# An antibody Fv against a TFIIB-type domain-containing protein

A loop tryptophan, lying against CDR-H3 of the starting antibody Fv, marked the binding site on this TFIIB-type domain-containing protein from Actinomycetes. All structures and binding effects described here were computed, and none was measured.

Target sequence: MDLRFRDPQTRIGNLADEPILVVCPRCSRRATVTPERLTCAGCALVRVRSAPNYSVWNGPVDPFFREPLWLRADCCGGHTLWAFHERHLDLLERFIAAKLRERGLGDDPGLTLVARLPAWITAAKHRDEVLRTIAKLRATLS

Starting Fv: VH: QVQLVQSGAEVKKPGSSVKVSCKASGGSFIWYAFHWVRQAPGQGLEWIGRILPYNGVTNYNQKFKGRATITADKSTSTAYMELSSLRSEDTAVYYCAREFGNPLDYFAYWGQGTLVTVSS VL: QIQLTQSPSSLSASVGDRVTITCSASSSVGNIYWYQQKPGKAPKAWIYYTSNLASGVPSRFSGSGSGTDYTLTISSLQPEDFATYYCQQVSSDPFTFGGGTKVEIK

A model of the two together, with the target as the first chain:
Amino acid sequence: MDLRFRDPQTRIGNLADEPILVVCPRCSRRATVTPERLTCAGCALVRVRSAPNYSVWNGPVDPFFREPLWLRADCCGGHTLWAFHERHLDLLERFIAAKLRERGLGDDPGLTLVARLPAWITAAKHRDEVLRTIAKLRATLS
Amino acid sequence: QVQLVQSGAEVKKPGSSVKVSCKASGGSFIWYAFHWVRQAPGQGLEWIGRILPYNGVTNYNQKFKGRATITADKSTSTAYMELSSLRSEDTAVYYCAREFGNPLDYFAYWGQGTLVTVSS
Amino acid sequence: QIQLTQSPSSLSASVGDRVTITCSASSSVGNIYWYQQKPGKAPKAWIYYTSNLASGVPSRFSGSGSGTDYTLTISSLQPEDFATYYCQQVSSDPFTFGGGTKVEIK
């Protein structure tokens, strides 16, 4: 467990550079999404997007196809904890587990993923439940 | 805390249909799949199918395809399972269950069960 | 469909005994899930992803296995452990359960 977290200046858009894990809309198995393509190895589904648009990052769905994220769970009295993929979970875990959190010195430190996290996920009273929920979500990736 | 409350016991005649409800509270309704599982008296557990309310996608055990219909009503946070052409071997306790986080996850939350008796 | 065979179908043991229940799949599965069910009650999630204890499950319970062969072990049986235990696979539709193992305390 890291006792100190130093903000790596990751923004949520940087996390979309890797394939995002979603629930396949045909078979409910784990599928992947890139800005242009949804693919499911389990049932061979492929969907493509022909026109880019900017996505709204305000729910437990992927930003491109709006399919439910694979990594999501109830947490903390009516909230939903979610992540795009394992790297996203790792970042959240390191931030929440740390006893000391340092603001980074990047160009726009208020725009990073961790700087924009909602208050309920960072609240001390929820820390243990958030960490347990992250562990349960990570287990689905084995 | 997530709670699943099911409709009451039913007695049905062969050839009829039954529709069991499962009202969810204490968590998000639309983001998690609801599953239906039955248990005949003295027997084990049998999966019927699932629905994801967000998009209405269903997947059925082939044994029940054509007889089982699983639906969800987002406005009332209620999942339903209807079983048609009932036979005496359909006598069972019918459970709804919700996954923890995704449709291929363990069933973290269970309803209390609904006894359906099909009497000849 | 993937069939799960549990062994034994029932057992009777004394308080303090070590109990092992097996679950054998007809083809390889990624994980096995275990549920405890007491008479007249809905099943409860007991072990998820083969070896992780659900919330509130005593540490005397453990799960292990891979491929087709999985076990649930109770290291020191207690009176409150009498129940029927079911294994489950979700690797392939339809989801299937084992036939159950009824554990009785002498």

Numbering is sequential along each chain. Antibody residues carry the prefix VH or VL, and unprefixed residues belong to the target. In the starting model, CDR-H1 met P60, V61 and R72 to D74, while CDR-H2 reached the loops around C27 and P68. CDR-H3 spanned the site from R29 past W70 to the helix bearing K136, and VL touched both R29 and that helix. Each mutant was compared with the parent, the best design up to that point.

## CDR-H2 and the loop around P68

The first mutant combined VH Y54→E with VH N55→M. The tyrosine had rested against V61 and P68 and hydrogen-bonded to the R66 backbone, while the asparagine only grazed E67. The pair was predicted to be severely damaging. The complex could not be modelled reliably, so the new contacts were unknown. A charged side chain was plausibly a poor substitute for a ring on this nonpolar patch.

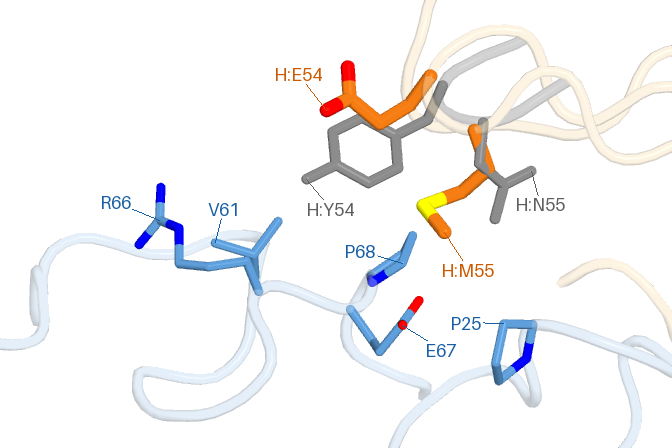
VH Y54→E and VH N55→M near V61, R66, E67 and P68, with old side chains in gray, new ones in orange and target residues in blue. Only one of the repeated predictions is pictured each time, with dashes for its possible hydrogen bonds; only those that persist from model to model count as bonds in the text.

VH Y54→Q changed only the tyrosine that engaged V61, R66 and P68. It was expected to reduce affinity greatly, and again no dependable binding geometry emerged. Since glutamine is neutral, the loss of tyrosine was a likelier common cause than added charge.

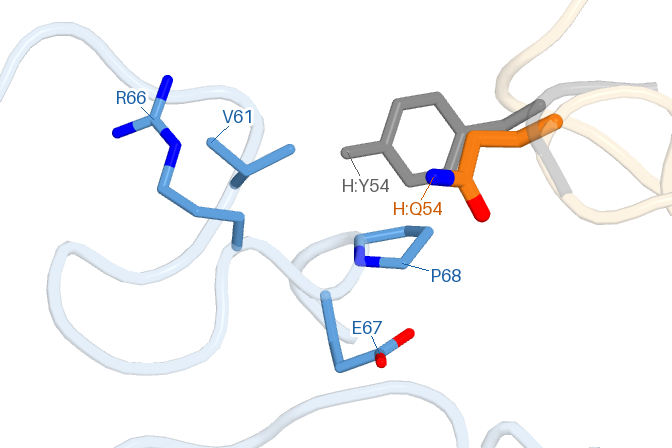
VH Y54→Q beside V61, R66, E67 and P68.

## CDR-H3 and the VL loops

VH N102→M was paired with VL N31→Y, replacing asparagines that had lain against W70 and brushed S142, respectively. This mutant was inferior by the score. The methionine contacted V23 and W70 and made a main-chain hydrogen bond with R72, whereas the tyrosine found no lasting partner. These contacts did not explain the decline.

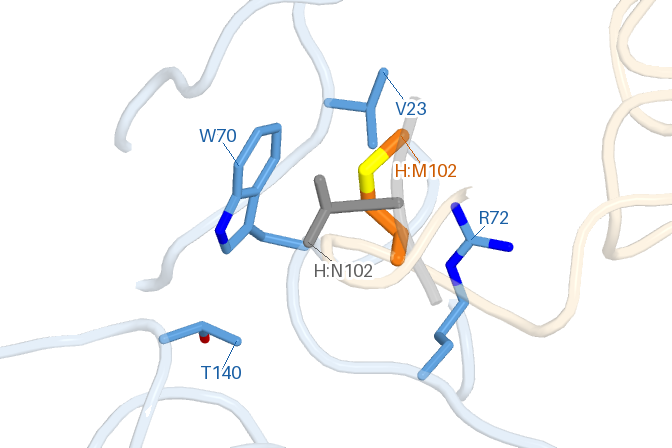
VH N102→M among V23, W70, R72 and T140.

Next came VH D105→T with VL S91→K. The aspartate had skimmed T140, and the serine backbone had hydrogen-bonded to R29. Together the mutations were expected to enhance affinity, and the mutant became the parent. Neither new residue held a steady target contact, leaving the source of the gain unclear.

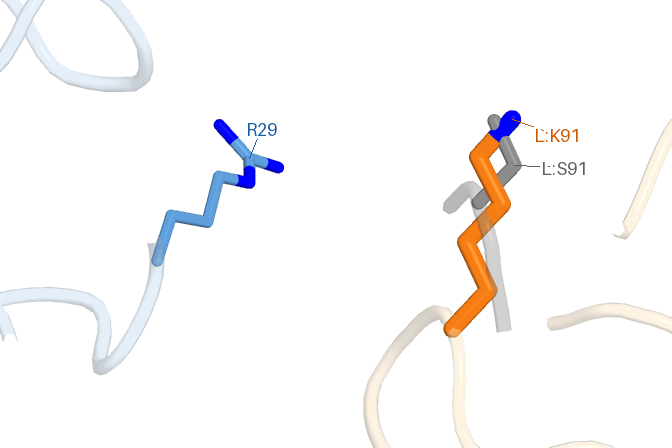
VL S91→K next to R29.

VH E99→P replaced a glutamate that had formed a salt bridge with R72 at the start but made only marginal contact in the parent. The mutation was predicted to be advantageous and was kept. Proline did not engage the target, but the Fv shifted. VH W31 settled against R72, and VH R50 bonded to the C27 backbone. VH Y32 gained a hydrogen bond to D74 while losing its A73 backbone bond and its T80 contacts. Proline may have acted indirectly, by restricting the shape of CDR-H3.

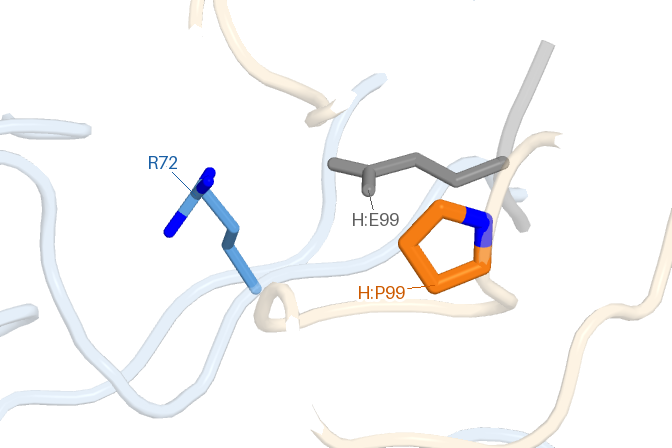
VH E99→P next to R72.

## CDR-H1, CDR-H2 and the loops at P60 and C27

VH W31→L was tested with VL N31→H. The tryptophan had covered P60, V61 and R72, and the asparagine had just reached S142. Predicted affinity was essentially unchanged, and the parent was retained. Leucine lay against P60 and P68 and preserved the backbone hydrogen bond to R72, while histidine remained at the edge of S142. A smaller hydrophobic residue apparently sufficed on this proline-rich surface.

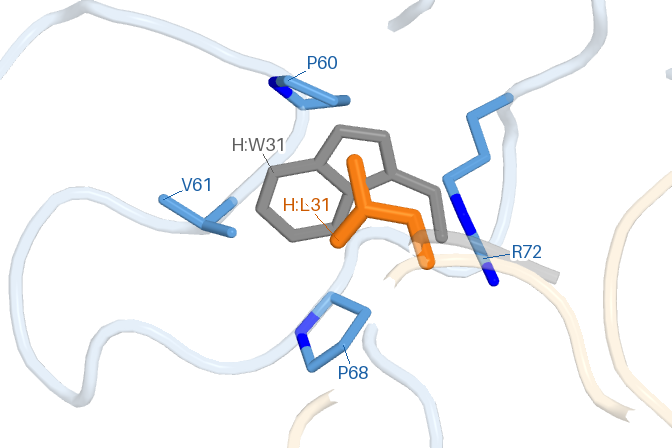
VH W31→L facing P60, V61, P68 and R72.

VH R50→A truncated an arginine that had hydrogen-bonded to S28 and the C27 backbone. It was expected to reduce affinity. Alanine fell short of the target, VH N59 lost its bond to the R26 backbone, and VH Y54 left V61. The long hydrogen-bond donor probably helped seat CDR-H2 as a whole.

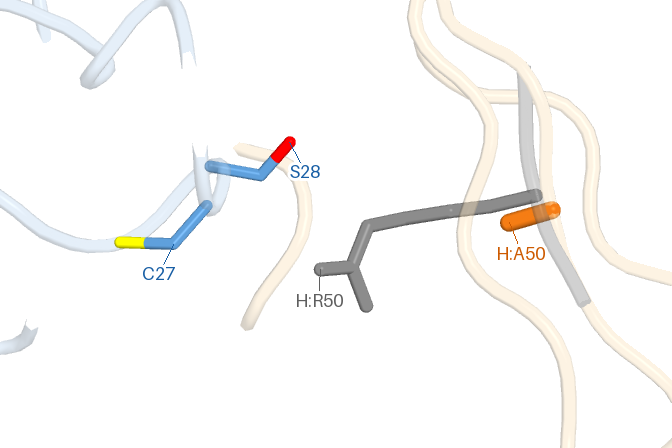
VH R50→A beside C27 and S28.

## CDR-H3 at D74 and the K136 helix

VH F100→L altered the residue nestled against A73, K136 and L137. The mutant was far inferior by the score. Leucine kept only the K136 contact, the Fv moved, and VH P103 parted from S28. Hydrophobicity alone seemed insufficient, perhaps because a broad ring was needed to bridge strand and helix.

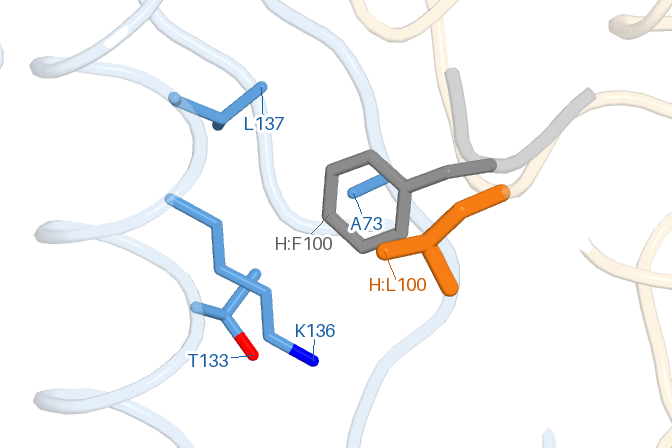
VH F100→L among A73, T133, K136 and L137.

VH R98→S replaced the salt-bridge partner of D74 and was predicted to be damaging. Serine made no stable contact with the target, so the missing charge pair was the likely cause.

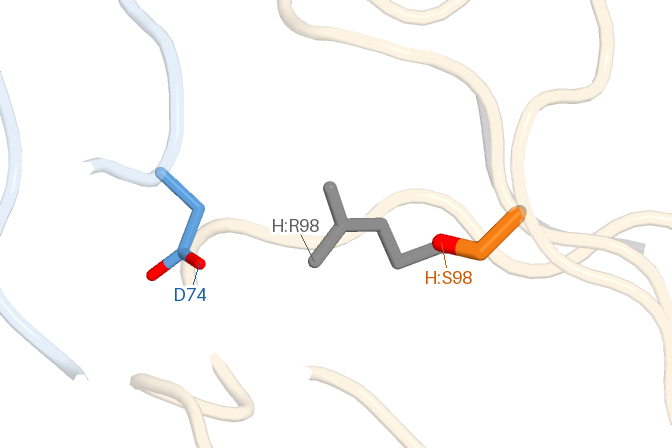
VH R98→S opposite D74.

VH F100→E put an acid in place of the ring that touched A73, K136 and L137. Reduced affinity was predicted, although the penalty was smaller than with leucine. Glutamate formed a salt bridge with K136, VH L104 gained contact with S28, and VH W31 no longer lay against R72. The charge pair may have partly offset the lost ring.

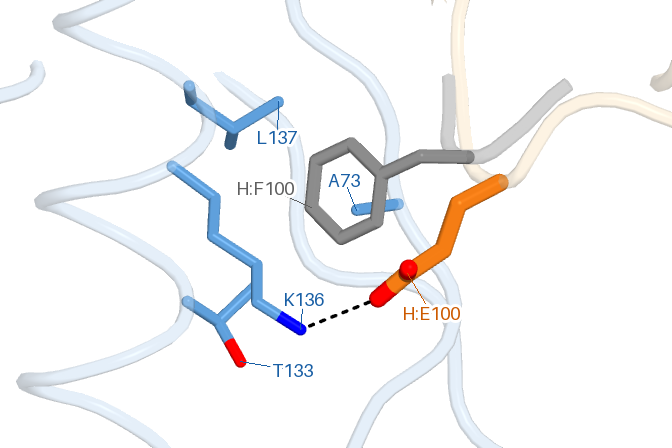
VH F100→E with A73, T133, K136 and L137.

## CDR-H2 and the surroundings of R29

VH Y54→F was combined with VL V90→I. The tyrosine had contacted V61, P68 and the R66 backbone, and the valine had bonded through its main chain to R29. By the score, the mutant was inferior. Phenylalanine preserved the ring contacts but not the R66 bond, and isoleucine kept the R29 bond. Elsewhere, VH N102 gained a bond to the W70 backbone, VH R50 lost its bond to S28, and VL Y49 left T140. The tyrosine hydroxyl probably mattered, though the VL mutation could have contributed.

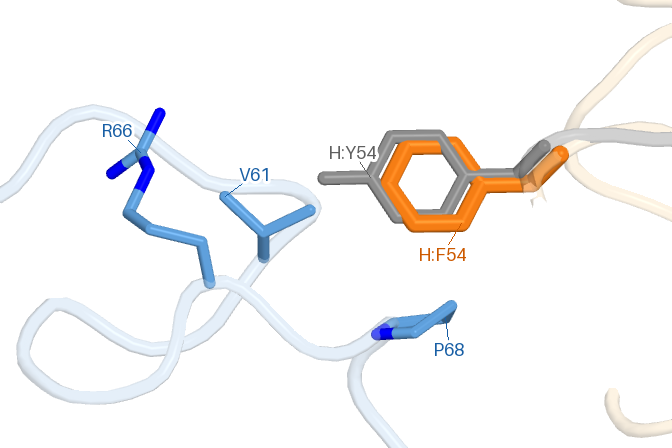
VH Y54→F beside V61, R66 and P68.

VH R50→Y and VH L104→Q replaced the arginine bonded to C27 and S28 and the leucine lying against R29 and W70. They were expected to reduce affinity sharply. No trustworthy model of the complex resulted. Lost hydrogen bonds, lost nonpolar contact or both could have been responsible.

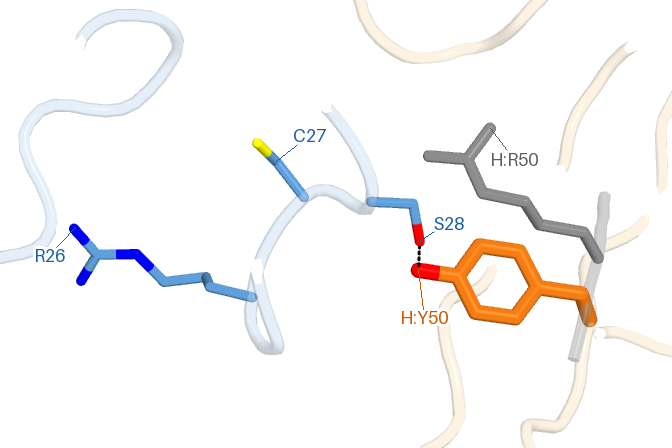
VH R50→Y near R26, C27 and S28.

## Contacts at T140, R29 and P60

VH T105→D restored the original aspartate and was accompanied by VL F95→L. In the parent, the threonine had come to rest on T140, and the phenylalanine grazed R29. This mutant was superior by the score, and both mutations were carried forward. Aspartate and leucine only brushed T140 and R29, respectively. VH N59 lost its bond to S28, VH F100 drew away from L137, and VH L104 left W70. The contacts offered no explanation for the improvement.

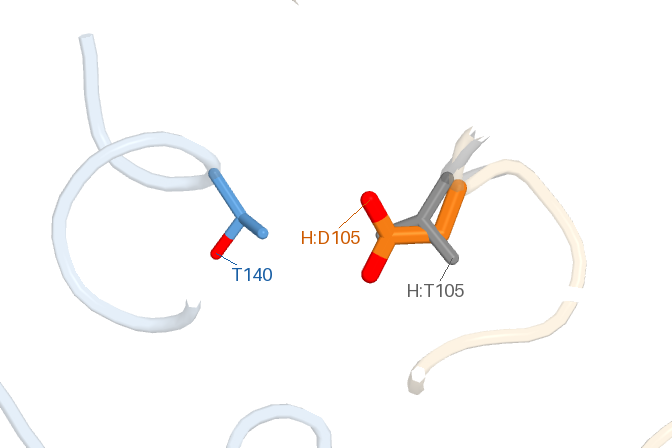
VH T105→D next to T140.

VH W31→F was paired with VL K91→Y. The tryptophan had covered P60 and V61, and the lysine backbone by now bonded to R29. The pair was predicted to be tolerated, with no clear change, and was not adopted. Phenylalanine contacted P60, V61, P68 and R72, and the backbone bonds to R72 and R29 persisted. Such bonds need no particular side chain, which may account for the tolerance.

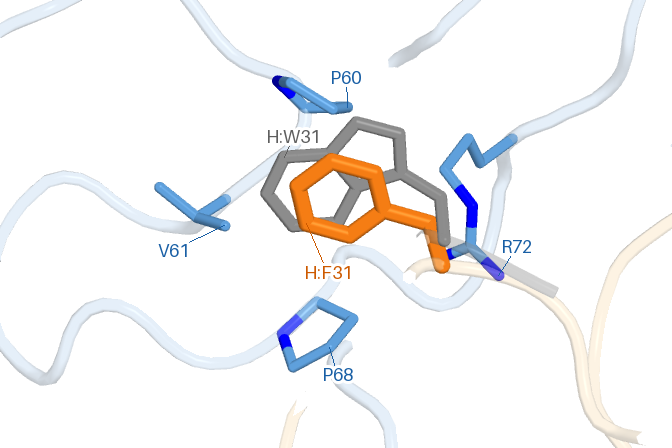
VH W31→F facing P60, V61, P68 and R72.

## CDR-H3 at W70 and A73

VH N102→Y and VL N31→H exchanged the asparagines that lay on W70 and skimmed S142, respectively. The combination was predicted to be damaging. Tyrosine reached W70 and T140, and VH L104 gained S28, but histidine had no consistent partner. Because VL N31→H had appeared in a neutral mutant, added bulk at VH position 102 was the likelier cause, although it was never tested alone.

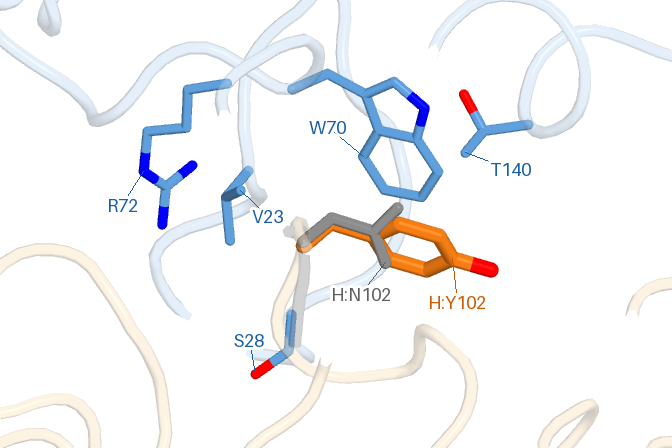
VH N102→Y among V23, S28, W70, R72 and T140.

VH F100→V came with VL S92→G. The phenylalanine had pressed against A73 and K136, while the serine scarcely met R29. The mutant was expected to have reduced affinity. Valine retained only a faint contact with A73, and glycine stayed marginal to R29. Loss of the ring was again a plausible cause, though a more flexible CDR-L3 could not be excluded.

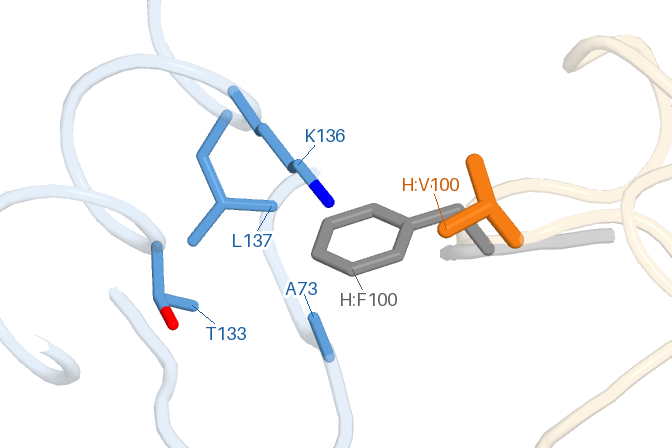
VH F100→V with A73, T133, K136 and L137.

## The whole interface

The best design carried VH E99→P, VL S91→K and VL F95→L, with VH D105 restored. It was far superior to the start by the score, and its interface was predicted with confidence.

Final Fv: VH: QVQLVQSGAEVKKPGSSVKVSCKASGGSFIWYAFHWVRQAPGQGLEWIGRILPYNGVTNYNQKFKGRATITADKSTSTAYMELSSLRSEDTAVYYCARPFGNPLDYFAYWGQGTLVTVSS VL: QIQLTQSPSSLSASVGDRVTITCSASSSVGNIYWYQQKPGKAPKAWIYYTSNLASGVPSRFSGSGSGTDYTLTISSLQPEDFATYYCQQVKSDPLTFGGGTKVEIK

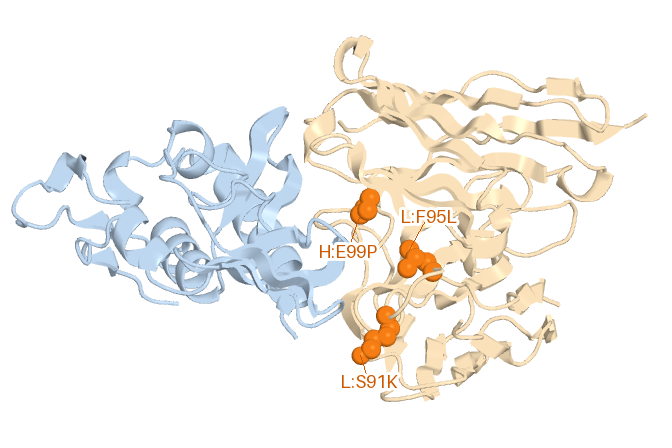
The final complex, with the target in pale blue, the Fv in pale orange and side chains that differ from the start as orange spheres.

The predictions favored aromatic anchors supported by arginines: VH Y54 with its ring on P68 and a hydrogen bond to the R66 backbone, VH F100 between A73 and K136, VH R50 bonded to C27 and S28, and VH R98 paired with D74. VH position 31 accepted other hydrophobic residues, and VL position 91 could bond to R29 through its backbone with varied side chains. Proline was preferred to glutamate at VH position 99, apparently for loop shape.

The predictions argued against polar, nonaromatic residues at VH position 54, aliphatic or acidic residues at VH position 100, and shortening either arginine. Less certainly, because the mutations came in pairs, they disfavored removing the VH Y54 hydroxyl, making VH L104 polar, or enlarging VH N102, even when the larger residue touched more of the target.